The antibody Fv covered a patch of strands and loops, edged by a helix and rich in basic side chains, on a DUF4160 domain-containing protein from Brevundimonas. All structures and binding effects here were predicted from computer models, not measured.

Target: MPTILQIGPYRFFFYSHEPNEPPHIHVASGRATAKVWTGTVSLARSKGFPAHELGAIIRLVRSNRELFLEAWHDHFGASPNI

Starting design: VH: DVQLVESGGGLVQPGGSRKLSCSASGFTFSSNDMHWVRQAPEKGLEWVAYIRSGGGTTYYADTVKGRFTISRDDPKNTLFLQMTSLRSEDTAMYYCVRGKEVGEVNVMDFWGQGTTLTVSS VL: DIVMTQATSSVPVTPGESVSISCRSSKSLTEEPEITALYWFLQRPGQSPQLLIYRASRRFSGVPDRFSGSGSGTAFTLTISRLEAEDVGVYYCMQDLTNEDTFGAGTKLELK

Residues are numbered sequentially along each chain. H: and L: mark the binder's heavy and light chains, and unprefixed residues belong to the target. The heavy-chain loops sat over Gly30 and Arg31 and reached out to Arg11 and Glu53, while light-chain carboxylates met Arg31, Lys35, Arg45 and Lys47. Each variant was built on the running best, initially the starting design, and compared with it.

The first variant combined H:p.Arg52Gln in CDR-H2 with L:p.Asp101Glu in CDR-L3 and gave a predicted loss. H:Arg52 had packed against Ala32 and Phe49 and formed a salt bridge with Glu53, while L:Asp101 had paired with Arg31. Glutamine removed the charge from one pairing and glutamate lengthened the acid in the other. Either could have mattered, and the complex could not be modelled reliably.

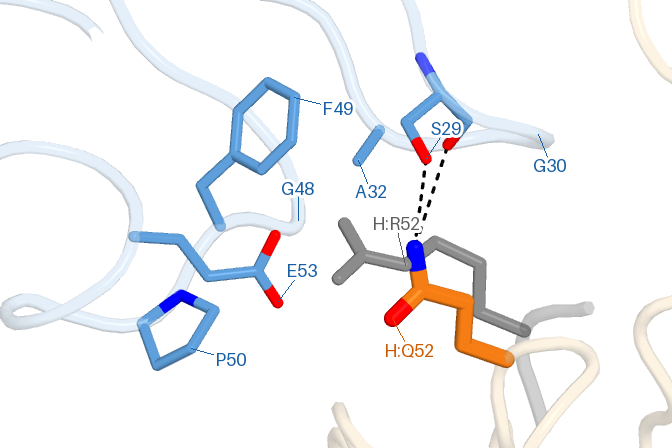
H:p.Arg52Gln near Ala32, Phe49 and Glu53, with the old side chain gray, the new one orange and target residues blue. Here and below, any dashes link polar atoms that lie close in one sampled model; the text goes by what most predictions agree on, which may be fewer bonds.

Making H:p.Tyr59Phe, H:p.Glu101Asp, H:p.Asn106Ser and L:p.Leu97Gly together also brought a predicted loss. The heavy-chain substitutions removed a hydroxyl from the tyrosine that had hydrogen-bonded to the Gly48 backbone, shortened the acid paired with Arg11, and shrank the residue against Gly30 and Arg31. L:Leu97 had only grazed Lys47. No dependable pose emerged to separate their effects.

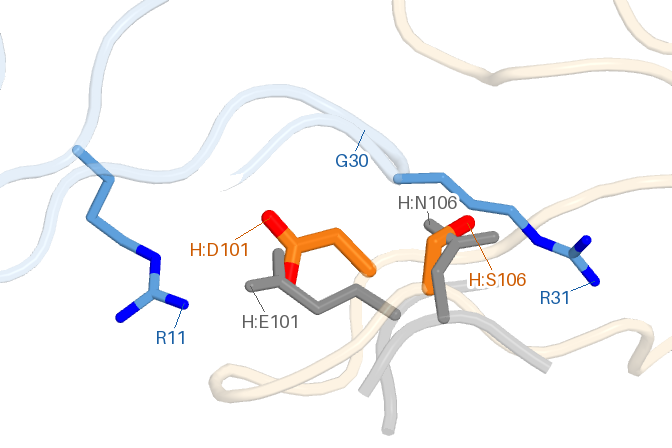
H:p.Asn106Ser and H:p.Glu101Asp with Arg11, Gly30 and Arg31.

H:p.Asn106Thr, alone in CDR-H3, led to a predicted loss. Threonine branches close to the backbone and may have covered Gly30 and Arg31 less well than asparagine, though its placement was uncertain.

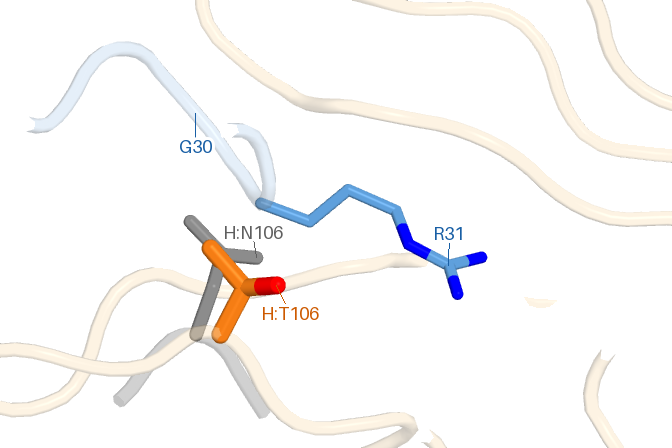
H:p.Asn106Thr beside Gly30 and Arg31.

For H:p.Glu101Lys, in the same loop, the result was a predicted loss. The glutamate had formed a salt bridge with Arg11, so lysine plausibly brought like charges together. No trustworthy pose was available to confirm this.

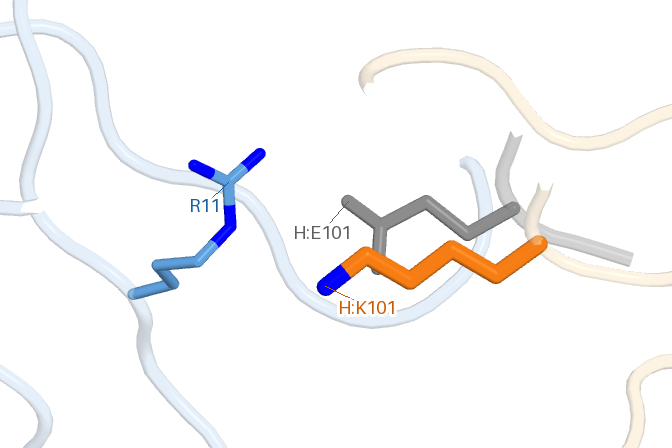
H:p.Glu101Lys and the target's Arg11.

Pairing H:p.Asn106Tyr with L:p.Glu34Asp in CDR-L1 produced a large predicted gain. Tyrosine still packed on Gly30 and Arg31, where a broad ring could lie against the exposed glycine backbone and the arginine side chain. L:Asp34 touched His17, whereas the glutamate had made no steady contact. Nearby, H:Arg52 gained a hydrogen bond to Ser29, and H:Glu101 one to the Gly30 backbone. The credit could not be divided, and both substitutions entered the running best.

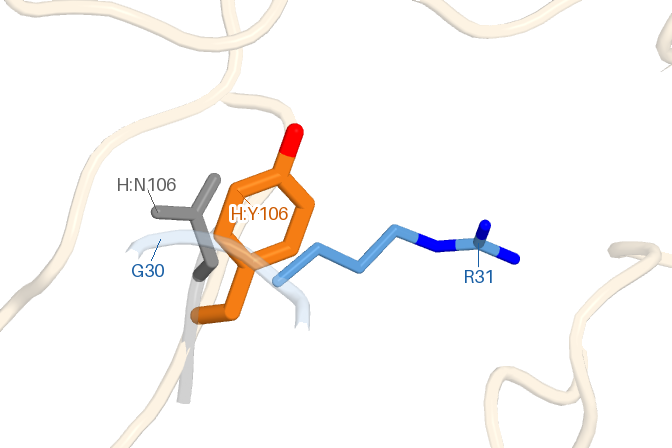
H:p.Asn106Tyr beside Gly30 and Arg31.

The next variant joined H:p.Glu101Asp and L:p.Glu31Leu to the reversions H:p.Tyr106Asn and L:p.Asp34Glu, for a predicted loss. The reverted residues kept their partners, but the shorter H:Asp101 no longer reached Arg11, and leucine in CDR-L1 gave up a salt bridge with Arg45. CDR-L3 also lost backbone hydrogen bonds to Arg31. These losses could not be disentangled from the removal of the ring.

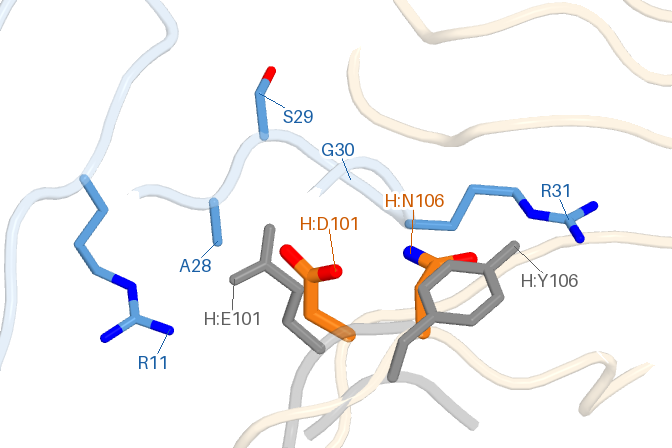
H:p.Glu101Asp and H:p.Tyr106Asn near Arg11, Gly30 and Arg31.

A large predicted loss followed H:p.Tyr106Ser, and the binder no longer settled convincingly on the target. Serine kept a hydroxyl but had no ring to cover Gly30 and Arg31. Because it was the only substitution, it suggested that the tyrosine's broad surface mattered.

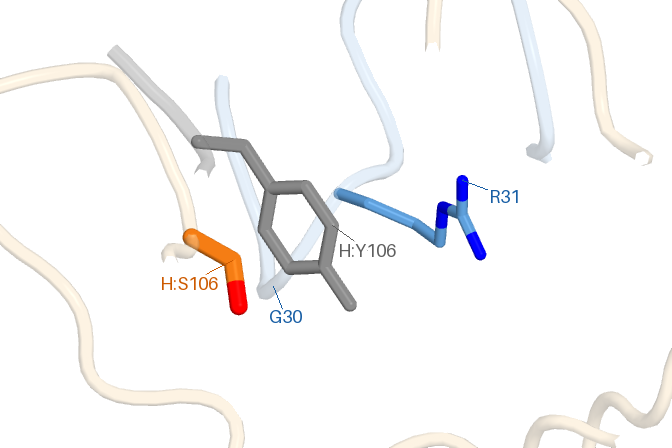
H:p.Tyr106Ser beside Gly30 and Arg31.

Together, H:p.Thr57Val, H:p.Glu101Asp, L:p.Asp34Glu and L:p.Asn99Asp amounted to a predicted loss. Valine in CDR-H2 packed on Pro50, which threonine had only brushed. L:Glu34 added hydrogen bonds to the Ser16 and His17 backbone, and L:Asp99 preserved the asparagine's bonds to Arg31 and Gly48. However, H:Asp101 let go of Arg11 and Gly30, and H:His35 left Arg31. New contacts at one edge evidently did not ensure a better interface overall.

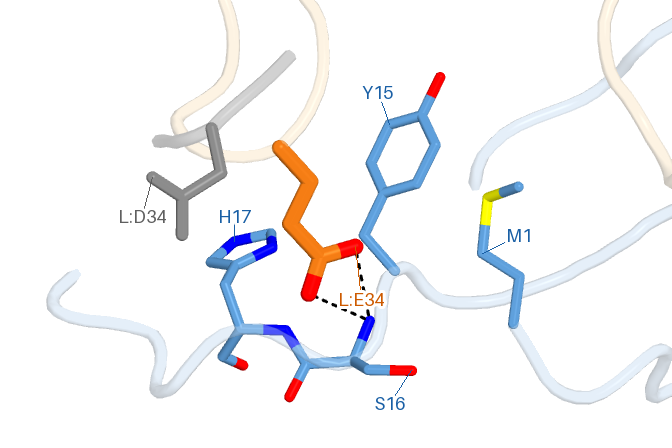
L:p.Asp34Glu near Tyr15, Ser16 and His17.

With H:p.Tyr50Val in CDR-H2 came a large predicted gain. The smaller valine still packed on Arg31, while neighbouring H:Arg52 gained packing against Arg31 and Ala32 and traded its Ser29 hydrogen bond for one to the Gly48 backbone. The ring may have been crowding this spot, so that removing it let the arginine settle closer. This variant became the running best despite losing the H:His35 contact and L:Asp96 salt bridge with Arg31.

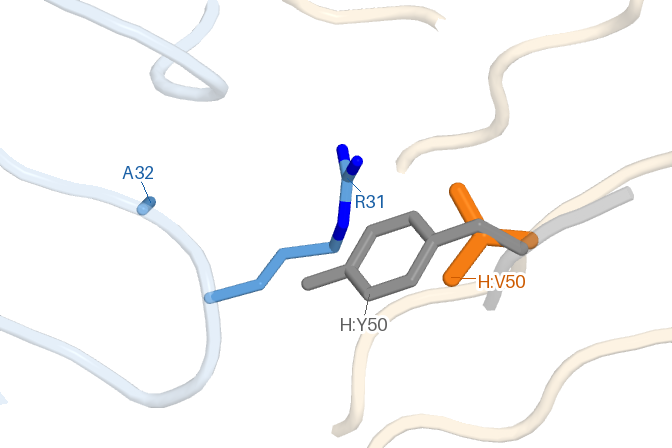
H:p.Tyr50Val beside Arg31 and Ala32.

Combining H:p.Thr57Tyr, H:p.Glu104Asn, L:p.Asp34Thr and L:p.Asp96Glu caused a large predicted loss. H:Asn104 added hydrogen bonds to Met1 and Thr3, but L:Thr34 lost the hydrogen bond to His17, and L:Glu96 moved its salt bridge from Lys47 to Arg31. H:Tyr57 lay on Gly48 rather than Pro50, while H:Tyr59 lost its hold on Gly48. The new ring may have displaced its neighbour, although it was never tested alone.

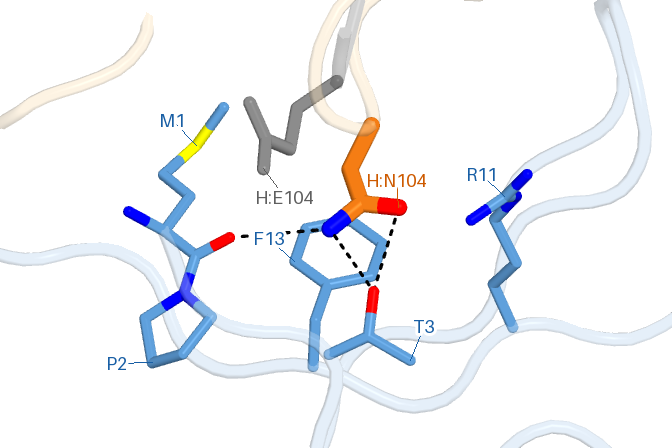
H:p.Glu104Asn near Met1, Thr3 and Phe13.

On its own, L:p.Asn99Asp in CDR-L3 left predicted binding essentially unchanged and was not kept. Both residues bonded to Arg31 through their own backbone and also bonded to the Gly48 backbone. Their similar shape probably mattered more than their charge.

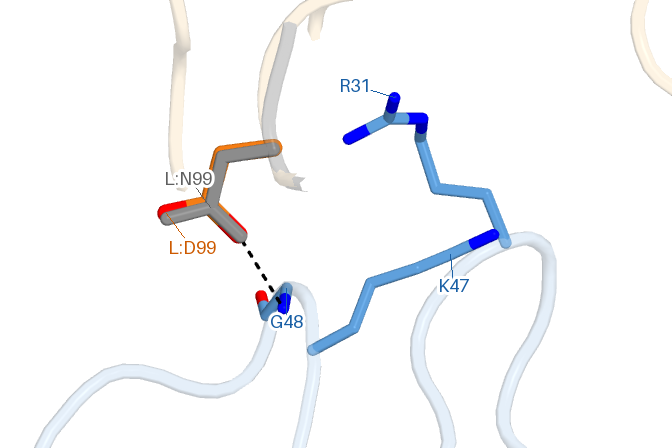
L:p.Asn99Asp with Arg31, Lys47 and Gly48.

H:p.Tyr59Arg with H:p.Gly103Asn resulted in a large predicted loss. The arginine kept the Gly48 contacts and added a bond to the Phe49 backbone, while the asparagine in CDR-H3 merely skimmed Met1. However, H:Arg52 lost its contacts with Arg31 and Gly48, and H:Glu101 its bond to Gly30. Extra positive charge near H:Arg52, or the loss of a flexible glycine, could have unsettled these loops.

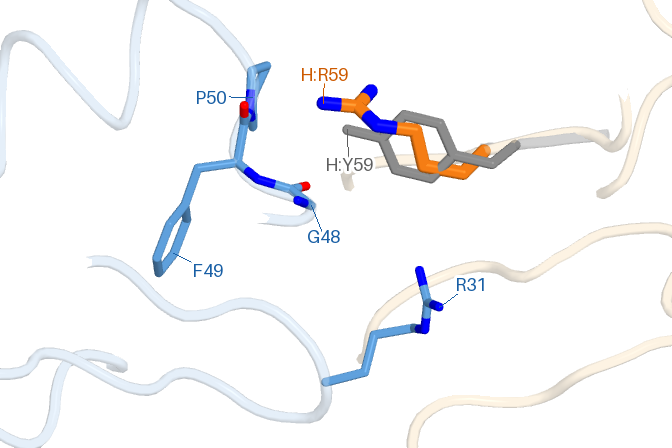
H:p.Tyr59Arg near Gly48, Phe49 and Pro50.

L:p.Arg55Ser in CDR-L2 made no appreciable predicted difference, so the running best stood. The arginine had only lightly touched Met1 and Tyr15, and serine made no lasting contact. L:Asp34 picked up Tyr15 packing and bonds to the Ser16 and His17 backbone, with no net benefit.

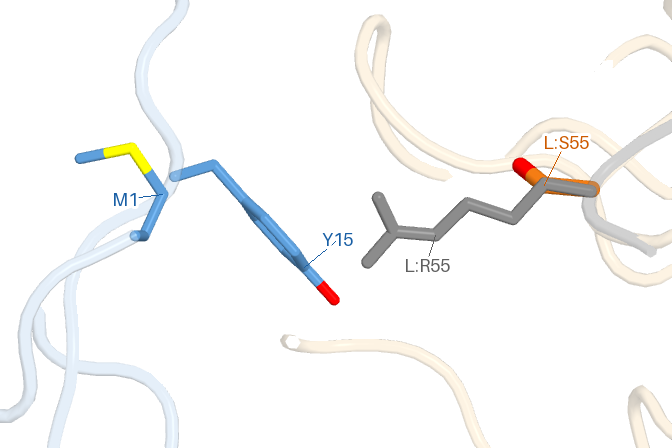
L:p.Arg55Ser near Met1 and Tyr15.

A variant carrying H:p.Glu104Ile, H:p.Tyr106Arg, L:p.Asp34Tyr and L:p.Thr98Met showed a large predicted loss and no credible pose. It replaced acids that had met Met1 and His17, enlarged a residue at the fringe of Arg31 and Lys47, and exchanged the ring on Arg31 for a like charge. Repulsion there was a plausible cause, but was not isolated.

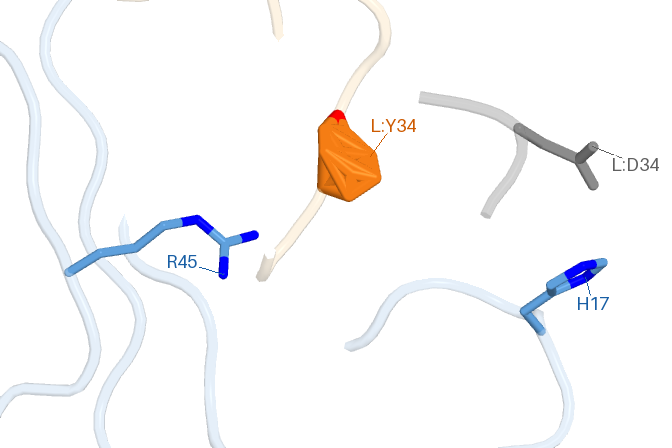
L:p.Asp34Tyr near His17 and Arg45, with the variant laid onto the earlier design's pose.

H:p.Glu101Ser, L:p.Ile35Ala, L:p.Asn99Asp and L:p.Glu100Arg jointly delivered a predicted gain and were all carried forward. Serine gave up the Arg11 salt bridge and Gly30 hydrogen bond, so these were dispensable in this setting. Alanine in CDR-L1 still packed on Tyr15, and adjacent L:Asp34 gained contacts with Tyr15 and the Ser16 and His17 backbone. L:Asp99 retained its bonds, and L:Arg100 just reached Arg31. The contacts did not clearly explain the gain, since those of L:Asp34 had appeared before without one.

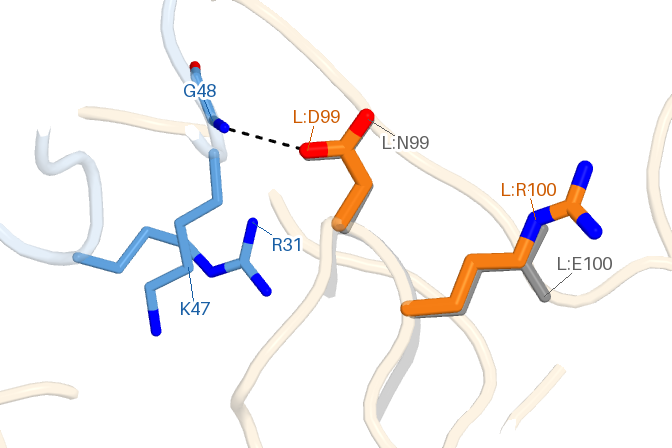
L:p.Asn99Asp and L:p.Glu100Arg near Arg31, Lys47 and Gly48.

H:p.Arg52Thr plus L:p.Asp99Gln gave a large predicted loss, with no reliable model of the complex. Threonine lacked the length and charge with which arginine had spanned Arg31, Ala32, Gly48, Phe49 and Glu53. Glutamine lengthened a residue fitted between Arg31 and Gly48, so it may have shared the responsibility.

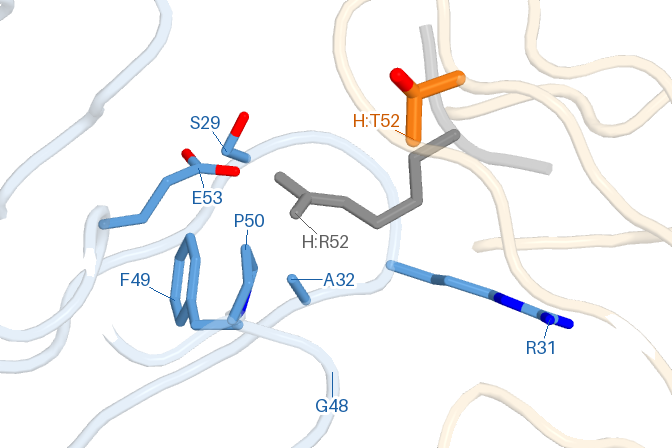
H:p.Arg52Thr near Arg31, Ala32, Gly48, Phe49 and Glu53.

The overall best design carried H:p.Tyr50Val, H:p.Glu101Ser, H:p.Asn106Tyr, L:p.Glu34Asp, L:p.Ile35Ala, L:p.Asn99Asp and L:p.Glu100Arg. It showed a large predicted gain over the start, with a confidently modelled interface.

Final design: VH: DVQLVESGGGLVQPGGSRKLSCSASGFTFSSNDMHWVRQAPEKGLEWVAVIRSGGGTTYYADTVKGRFTISRDDPKNTLFLQMTSLRSEDTAMYYCVRGKSVGEVYVMDFWGQGTTLTVSS VL: DIVMTQATSSVPVTPGESVSISCRSSKSLTEEPDATALYWFLQRPGQSPQLLIYRASRRFSGVPDRFSGSGSGTAFTLTISRLEAEDVGVYYCMQDLTDRDTFGAGTKLELK

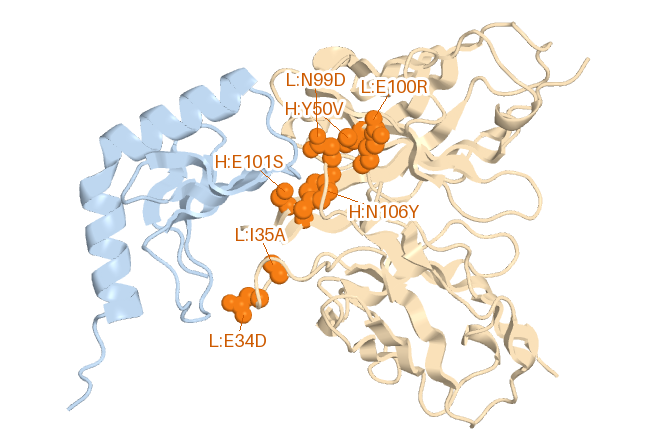
The final complex, with the target pale blue, the binder pale orange and side chains that differ from the start as orange spheres.

The predictions favored a binder built around Gly30 and Arg31, with an aromatic ring at H:106 and a compact hydrophobic side chain at H:50, the two preferences best supported by single substitutions. The best design also kept H:Arg52 reaching Glu53 and H:Tyr59 against Gly48. Variants that replaced either showed predicted losses, though always alongside other substitutions.

On the light chain, the favored design presented acids to the basic surface: L:Glu31 and L:Glu32 to Arg45, the latter also to Lys35, L:Asp96 to Lys47 and L:Asp101 to Arg31. L:Asp34 met the loop around His17, while L:99 accepted asparagine or aspartate and L:55 tolerated serine. The predictions argued against serine or threonine at H:106, a bulky ring at H:50 and lysine facing Arg11 at H:101. Added hydrogen bonds at the rim did not pay off in variants that also loosened the contacts around Gly30, Arg31 and Gly48.